# Fitting a nanobody to a strand surface and its flanking loops on a DUF4843 protein

The chemical problem at this site is that it mixes greasy and polar surface. The target, a DUF4843 domain-containing protein from Butyricimonas, presents strands bearing valine, cysteine and tyrosine, bordered by loops that carry aspartate, arginine and serine. A binder has to cover the nonpolar atoms while compensating any polar groups that it takes out of water.

Target sequence: MSKYILFFFLLAALGSCKNDELMDYNSGHFLQWTMADRDSLKFSFSHYPENDELEVKLELQLKGDLLKKAQSYRIEVVDSLTSALPGNYRLPENPLFRPEQVVDTFSFVLVKNDALSAPVVLTLAIVTNDYFMPGMETYRYACIVFNNVPTKPLWWDDEMERYLGTYSPLKYEQFILCTKVNDLSGVDPVTLRKYALEFKAYIALNGITEANGDPMEIPIY

Starting nanobody (VHH): EVQLVESGGGVVQPGGSLRLSCAASGFFLHLVNMSWVRQAPGKGPEWVSSIRFVDDSTLYADSVKGRFTISRDNSKNTLYLQMNSLRPEDTALYYCAKEDLLKPGVIDYSSQGTLVTVSS

Here is the predicted structure of the unmutated complex.
Amino acid sequence: MSKYILFFFLLAALGSCKNDELMDYNSGHFLQWTMADRDSLKFSFSHYPENDELEVKLELQLKGDLLKKAQSYRIEVVDSLTSALPGNYRLPENPLFRPEQVVDTFSFVLVKNDALSAPVVLTLAIVTNDYFMPGMETYRYACIVFNNVPTKPLWWDDEMERYLGTYSPLKYEQFILCTKVNDLSGVDPVTLRKYALEFKAYIALNGITEANGDPMEIPIY
Amino acid sequence: EVQLVESGGGVVQPGGSLRLSCAASGFFLHLVNMSWVRQAPGKGPEWVSSIRFVDDSTLYADSVKGRFTISRDNSKNTLYLQMNSLRPEDTALYYCAKEDLLKPGVIDYSSQGTLVTVSS
């Protein structure tokens, strides 16, 4: 009786001292986003008229020793900080951080639907699993803002109007469909003129007008 | 816990300037639409200005257009109202308000308010 009782207490004590939480804590591996939680990535599907889905890539940083083999990490949607519906995104099931590197990429998909007539937010948190803990608190959350609302791009400024004329949602959509380009920021004048001439020809060939029937003007100064 | 704490109120002479601050905690300021509202003594609330989170576009009441500027510093999670060329009719309790992230168009929190008095 006493030998069984002593043996049982020793086994219970040893089992209690083997704490998985301590083993996880001692891993010394932390993950964090590269972007701060006070920043956001912003997308409009109106700038991608041929796409029903957009792939987004977020950079992760490893803190601690380099991994010797690929290890899984866990990303969760923060419901209290998310207005996007479950049908608006797809996350990978078992993301892996590759060995022998300090940076990796988390890739996921945004999905267009009619519910995107107003901006929505997807907030992704790094959470603890067997291999990783979150790093600095300011890099724990990644915030993605997206919609399908026509918006004038910032690069469509006074200088750009000399080539493309006054912005309209239809003009910008047709420009993208024609050229397959949605961002002309930083483009040199020769390339800009080439796109504008291509677009002007496309409008004439297809008989494209503004929504109210007015001519779609491409001045190309 | 959501908190909105404003500061920067006080007494100023006509033509003067003040800058109001509204420090946010418990939510990310850059993910919500924010407004400034004022309430003069014995009057109802009056919308002053808003900033939209999607594109940082700003809107102003006609009574303050050209004199007030709404802005925010996302790194400090803080909203601002720069008030220039102040007039006695700008005297009011000023507070900030946040739109609900989950229920678009619905204001769910407002600050206590800071008093601005414009008098000679």
């Amino acid at each position: 009786m006493s030998k069984y009782i002593l043996f049982f207490f020793l086994l219970a004590a040893l089992g209690s001292c083997k704490n998985d939480e301590l083993m996880d804590y001692n891993s010394g591996h932390f993950l964090q986003w590269t972007m701060a939680d006070r920043d956001s990535l912003k997308f409009s599907f109106s700038h991608y008229p041929e796409n029903d889905e957009l792939e987004v890539k977020l950079e992760l940083q490893l803190k601690g020793d380099l991994l010797k083999k690929a290890q899984s990490y866990r990303i969760e949607v923060v419901d209290s900080l998310t207005s996007a519906l479950p049908g608006n995104y797809r996350l990978p099931e078992n993301p892996l951080f590759r060995p022998e590197q300090v940076v990796d990429t988390f890739s996921f998909v945004l999905v267009k639907n009619d519910a995107l007539s107003a901006p929505v937010v997807l907030t992704l948190a790094i959470v603890t699993n067997d291999y990783f803990m979150p790093g600095m608190e300011t890099y724990r959350y990644a915030c993605i803002v997206f919609n399908n609302v026509p918006t004038k791009p910032l690069w469509w400024d006074d200088e750009m109007e000399r080539y493309l004329g006054t912005y309209s949602p239809l003009k910008y959509e047709q420009f993208i469909l024609c050229t397959k380009v949605n961002d002309l920021s930083g483009v040199d004048p020769v390339t800009l003129r080439k796109y504008a001439l291509e677009f002007k020809a496309y409008i004439a060939l297809n008989g494209i007008t503004e929504a109210n029937g007015d001519p779609m003007e491409i001045p190309i100064y | 816990e959501v908190q909105l704490v404003e500061s920067g109120g006080g007494v100023v002479q006509p033509g003067g300037s003040l800058r109001l601050s509204c420090a946010a905690s418990g939510f990310f300021l850059h993910l919500v639409n924010m407004s400034w509202v004022r309430q003069a003594p014995g009057k109802g609330p009056e919308w002053v200005s808003s900033i939209r989170f999607v594109d940082d576009s700003t809107l102003y009441a006609d009574s303050v257009k050209g004199r007030f500027t709404i802005s925010r510093d996302n790194s400090k999670n803080t909203l601002y109202l720069q008030m220039n060329s102040l007039r006695p009719e700008d005297t009011a309790l000023y507070y900030c308000a946040k739109e609900d992230l989950l229920k678009p168009g619905v204001i769910d929190y407002s600050s206590q308010g800071t008093l601005v008095t414009v008098s000679s």

Residues are numbered sequentially along each chain, with no antibody numbering scheme. All structures and outcomes here reflect a computational model's reading of the interface, and none is an experimental measurement. Each variant is made from the best design so far, which I call the reference, and is compared with it.

## The nanobody's loops across the strands and their rim

H30L is predicted to bind much more weakly than the starting design. The nanobody's H30 rests against R38 and D39 in a charged target loop, and with leucine there the model finds no dependable placement for the binder. Leucine is roughly the size of histidine but has no polar side-chain atoms, which may make it a poor neighbor for this loop.

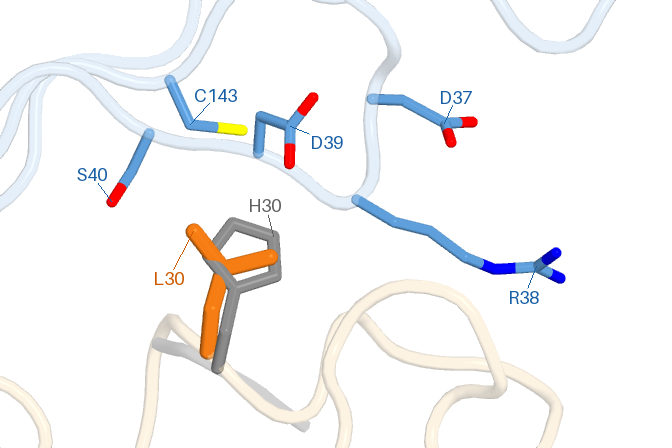
H30L is shown with the old side chain in gray, the new one in orange, and target residues D37, R38, D39, S40 and C143 in blue. Throughout, dashed lines are the polar contacts of just the one model drawn; only those that persist from model to model count as bonds in the text.

With F53D, predicted binding is greatly reduced. The binder's F53 covers target P119, V121 and V145, while its backbone hydrogen-bonds to target K42. The variant has no well-defined complex. A likely reason is that aspartate removes the broad ring and puts a charge, costly to dehydrate, against hydrocarbon.

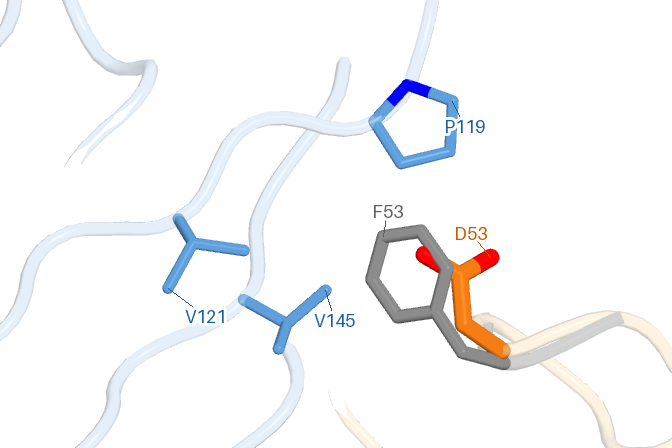
F53D is laid onto the reference's pose beside target P119, V121 and V145.

H30Q has a negative predicted effect. Glutamine can donate and accept hydrogen bonds, yet the model cannot say how it would sit where histidine meets target R38 and D39. Polarity alone seems insufficient, perhaps because a flexible amide lacks the shape of a compact ring.

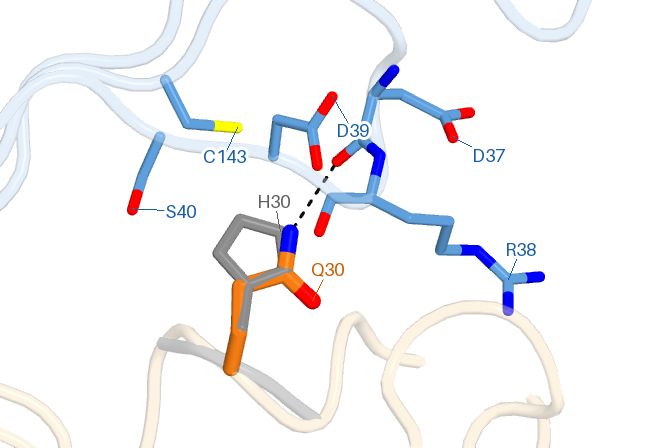
H30Q appears beside target loop residues D37 to S40 and strand residue C143.

F28S makes the nanobody far less likely to bind, by the model. Its F28 nestles among target D37, L81, Y141 and C143, reaching both strand and loop residues. With serine, the docking becomes uncertain, presumably because so small and polar a side chain leaves most of that space empty.

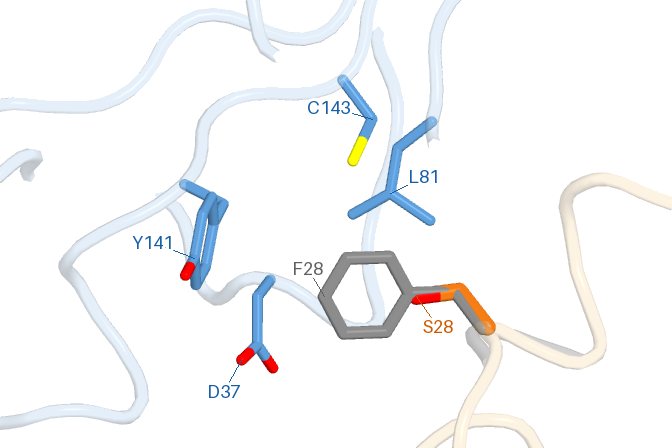
F28S is superimposed on the reference's pose, with target D37, L81, Y141 and C143.

For L101Y, predicted binding is reduced. L101, in the nanobody's third binding loop, lies against target L81, S83 and V121. Tyrosine is longer, flatter and tipped with a hydroxyl, so it may fit that space poorly, though the modelled complex is too uncertain to show a specific clash.

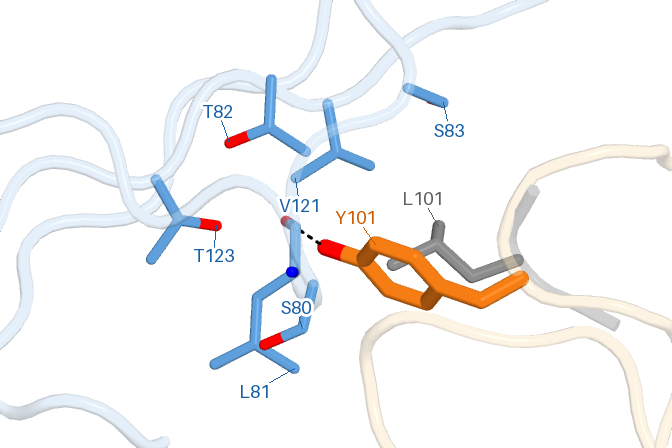
L101Y is drawn with target S80 to S83, V121 and T123.

V54I leaves predicted binding essentially unchanged. Valine and isoleucine at this binder position both touch target P119, and the extra carbon finds no new partner. The reference keeps valine.

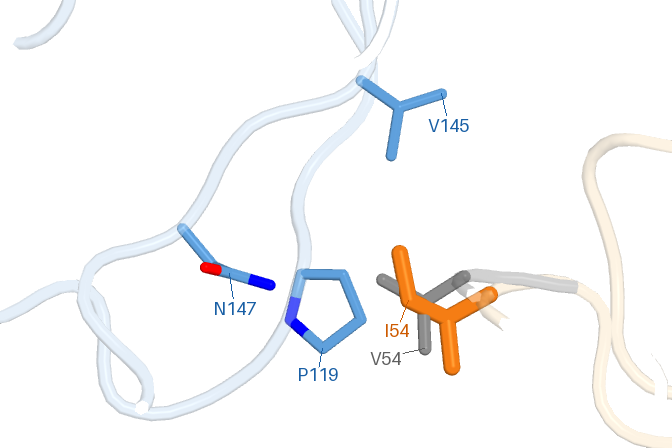
V54I is shown near target P119, V145 and N147.

H30E has a strongly negative predicted effect. Histidine's contacts with target R38 and D39 give way to a complex that the model cannot settle. Glutamate might look like a partner for the arginine, but target D37 and D39 flank it, so repulsion could add to the cost of losing the ring.

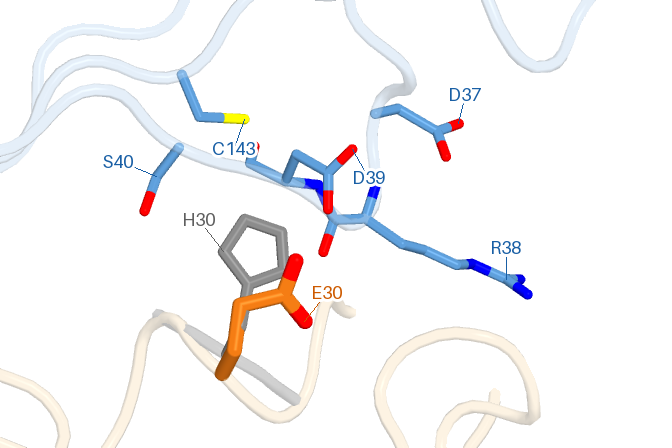
H30E is seen against target D37, R38, D39, S40 and C143.

F53V is predicted to bind more weakly. Valine keeps the nonpolar character that phenylalanine presents to target P119, V121 and V145, but no reliable arrangement emerges. The penalty is milder than with aspartate, which suggests that hydrophobicity helps here and that the side chain also needs enough area to span the patch.

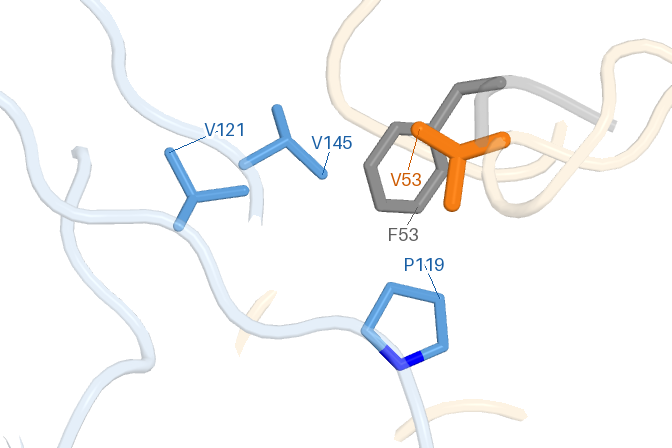
F53V is displayed with target P119, V121 and V145.

## The first binding loop, around target C143

With L31I, predicted binding is improved, and this variant becomes the reference. The binder's leucine touches target V121 and C143; isoleucine keeps both and also reaches target L81. Meanwhile, binder L101 loses its contact with target V121. Leucine and isoleucine are isomers, so the gain probably comes from shape: branching closer to the backbone places the same nonpolar bulk differently.

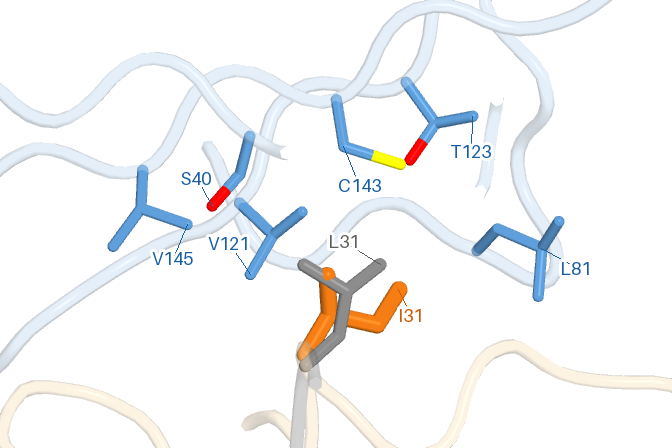
L31I is shown among target S40, L81, V121, T123, C143 and V145.

H30M is less likely to bind, by the model, than the new reference. In that reference, binder H30 hydrogen-bonds to the backbone of target D37 and lies against target R38, D39, S40 and C143. Methionine retains only the R38 contact. Binder L101 picks up target T82, but this apparently cannot repay the lost hydrogen bond and close fit.

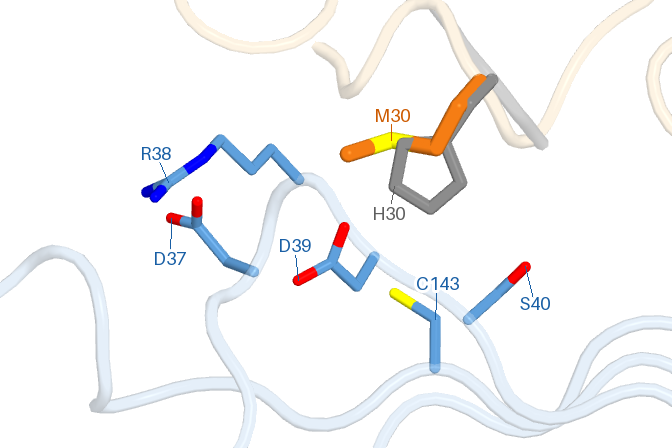
H30M is drawn next to target D37 to S40 and C143.

H30Y also reduces predicted binding. Tyrosine hydrogen-bonds to target R38 and touches R38 and C143, but the bond to the target's D37 backbone disappears and the nanobody shifts. Binder F28 leaves target D37, and binder S75 loses its backbone hydrogen bond to target R38. Binder R72 also comes close to target K42, bringing like charges together. The larger ring seems to be accommodated at the expense of other parts of the interface.

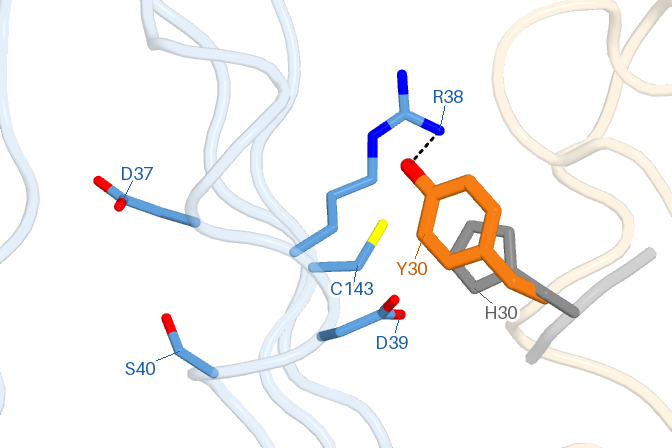
H30Y appears with target D37, R38, D39, S40 and C143.

H30L, this time alongside I31, is predicted to bind more weakly than the reference. The complex is now well enough defined to inspect. Leucine touches target R38, D39, S40 and C143, as histidine does, but cannot bond to the D37 backbone. New contacts from binder N74 to target R38 and from binder L101 to target T82 do not make up the difference. With the same neighbors retained, this is the clearest hint that histidine's hydrogen bond matters in itself.

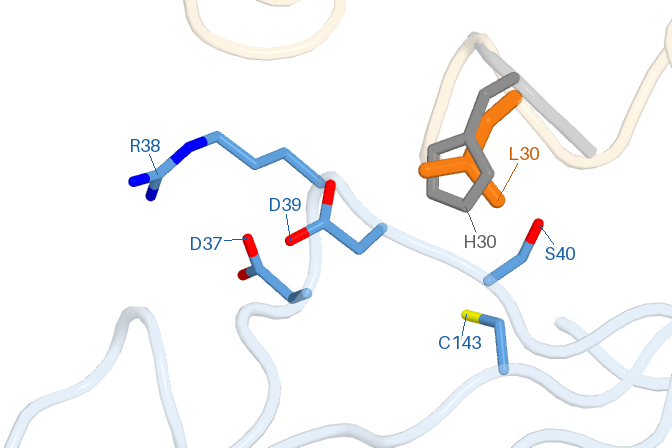
H30L is shown facing target D37 to S40 and C143.

For F28I, the predicted effect is strongly negative. Phenylalanine's seat among target D37, L81, Y141 and C143 has no trustworthy counterpart in the variant. Isoleucine is thoroughly hydrophobic, so this result and the serine result together suggest that the position depends on the reach or flat face of the ring.

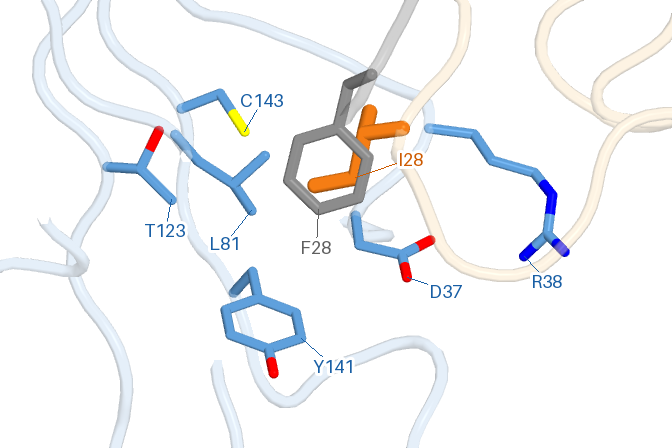
F28I is drawn among target D37, R38, L81, T123, Y141 and C143.

F28R is predicted to bind far more weakly. Arginine has length and a planar tip, and could in principle pair with target D37, but the model arrives at no clear binding geometry. Placing a charge where phenylalanine meets target L81, Y141 and C143 is probably costly. All the replacements tried here are consistent with a need for a large, uncharged ring.

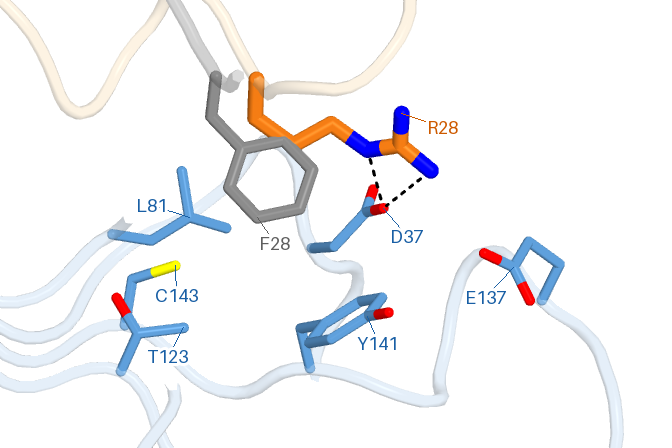
F28R is displayed with target D37, L81, T123, E137, Y141 and C143.

## The third binding loop and target residues D79 to S83

V106D has a neutral predicted effect, and the reference keeps valine. Neither side chain at this binder position makes a lasting contact with the target, which may be why such a large chemical change is tolerated. The backbone hydrogen bond from binder S75 to target R38 drops out, suggesting that it contributes little.

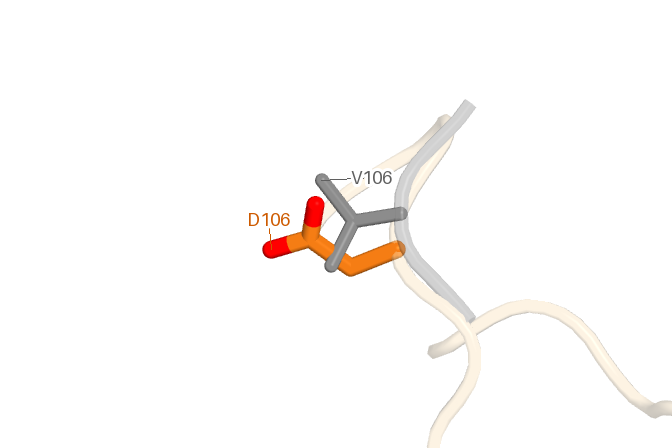
V106D is shown with no target residue near enough to be drawn.

L102K is predicted to bind much more tightly, and it joins L31I in the reference. The binder's leucine simply rests on target S83. Lysine instead hydrogen-bonds to the backbones of target D79 and T82 and forms a salt bridge with D79. Elsewhere, binder L101 gains contact with target T82, and binder S75 loses its bond to target R38.

The likely explanation is that this target loop offers backbone carbonyl oxygens and a carboxylate that leucine cannot use. Lysine's flexible chain can deliver a positively charged hydrogen-bond donor among them.

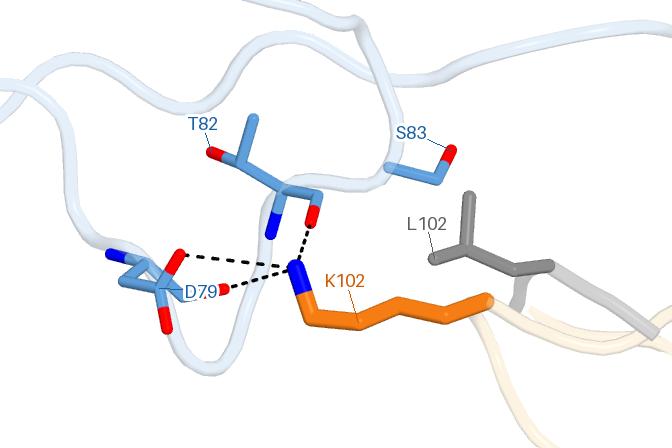
L102K is seen beside target D79, T82 and S83.

With K102H, predicted binding is reduced, so lysine stays. Histidine preserves the hydrogen bond to the backbone of target T82 but loses both the backbone bond and the salt bridge to target D79. It is shorter than lysine and mostly uncharged at neutral pH, which points to reach, charge or both as lysine's advantage.

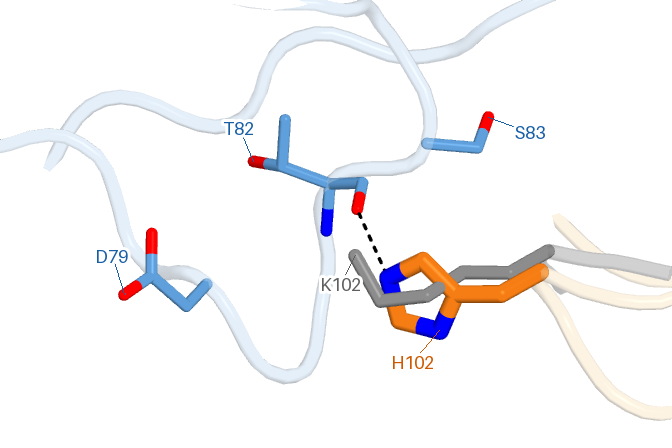
K102H is drawn with target D79, T82 and S83.

## What the whole site asks of a binder

The best design in the series is L31I+L102K, which is predicted to bind much more tightly than the start and has a confidently modelled interface.

Its sequence: EVQLVESGGGVVQPGGSLRLSCAASGFFLHIVNMSWVRQAPGKGPEWVSSIRFVDDSTLYADSVKGRFTISRDNSKNTLYLQMNSLRPEDTALYYCAKEDLKKPGVIDYSSQGTLVTVSS

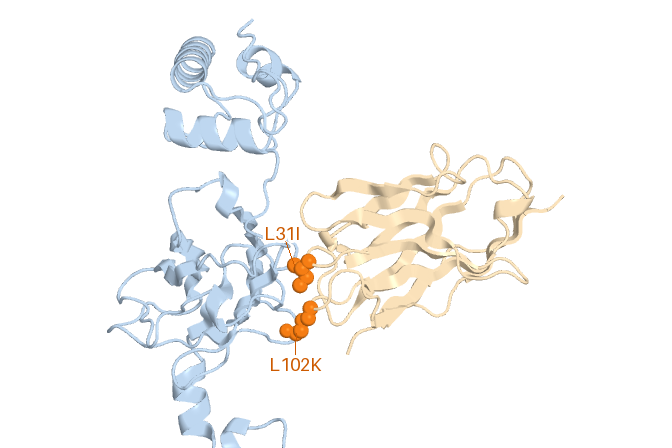
The whole complex shows the target in pale blue and the binder in pale orange, with the side chains changed by L31I+L102K as orange spheres.

Over the strands, the predictions favor nonpolar side chains of particular shapes. Binder position 28 prefers phenylalanine against target L81, Y141 and C143, and position 53 prefers it over target P119, V121 and V145. At binder position 31, isoleucine suits target L81, V121 and C143 better than leucine does. At position 101, beside target L81 and T82, leucine is retained, having fared better than tyrosine in the starting design.

At the flanking loops, the predictions favor polar side chains that can reach the target's backbone. Binder H30 bonds to target D37 and outperforms every replacement tried. Binder K102 engages the backbones of target D79 and T82 while pairing with the D79 charge.

The changes to avoid, by the model, are shrinking or charging either phenylalanine, swapping H30 for a residue that matches only its size or its polarity, and giving up the long positive side chain at 102. V54I and V106D make little predicted difference, so those binder positions appear to offer some freedom.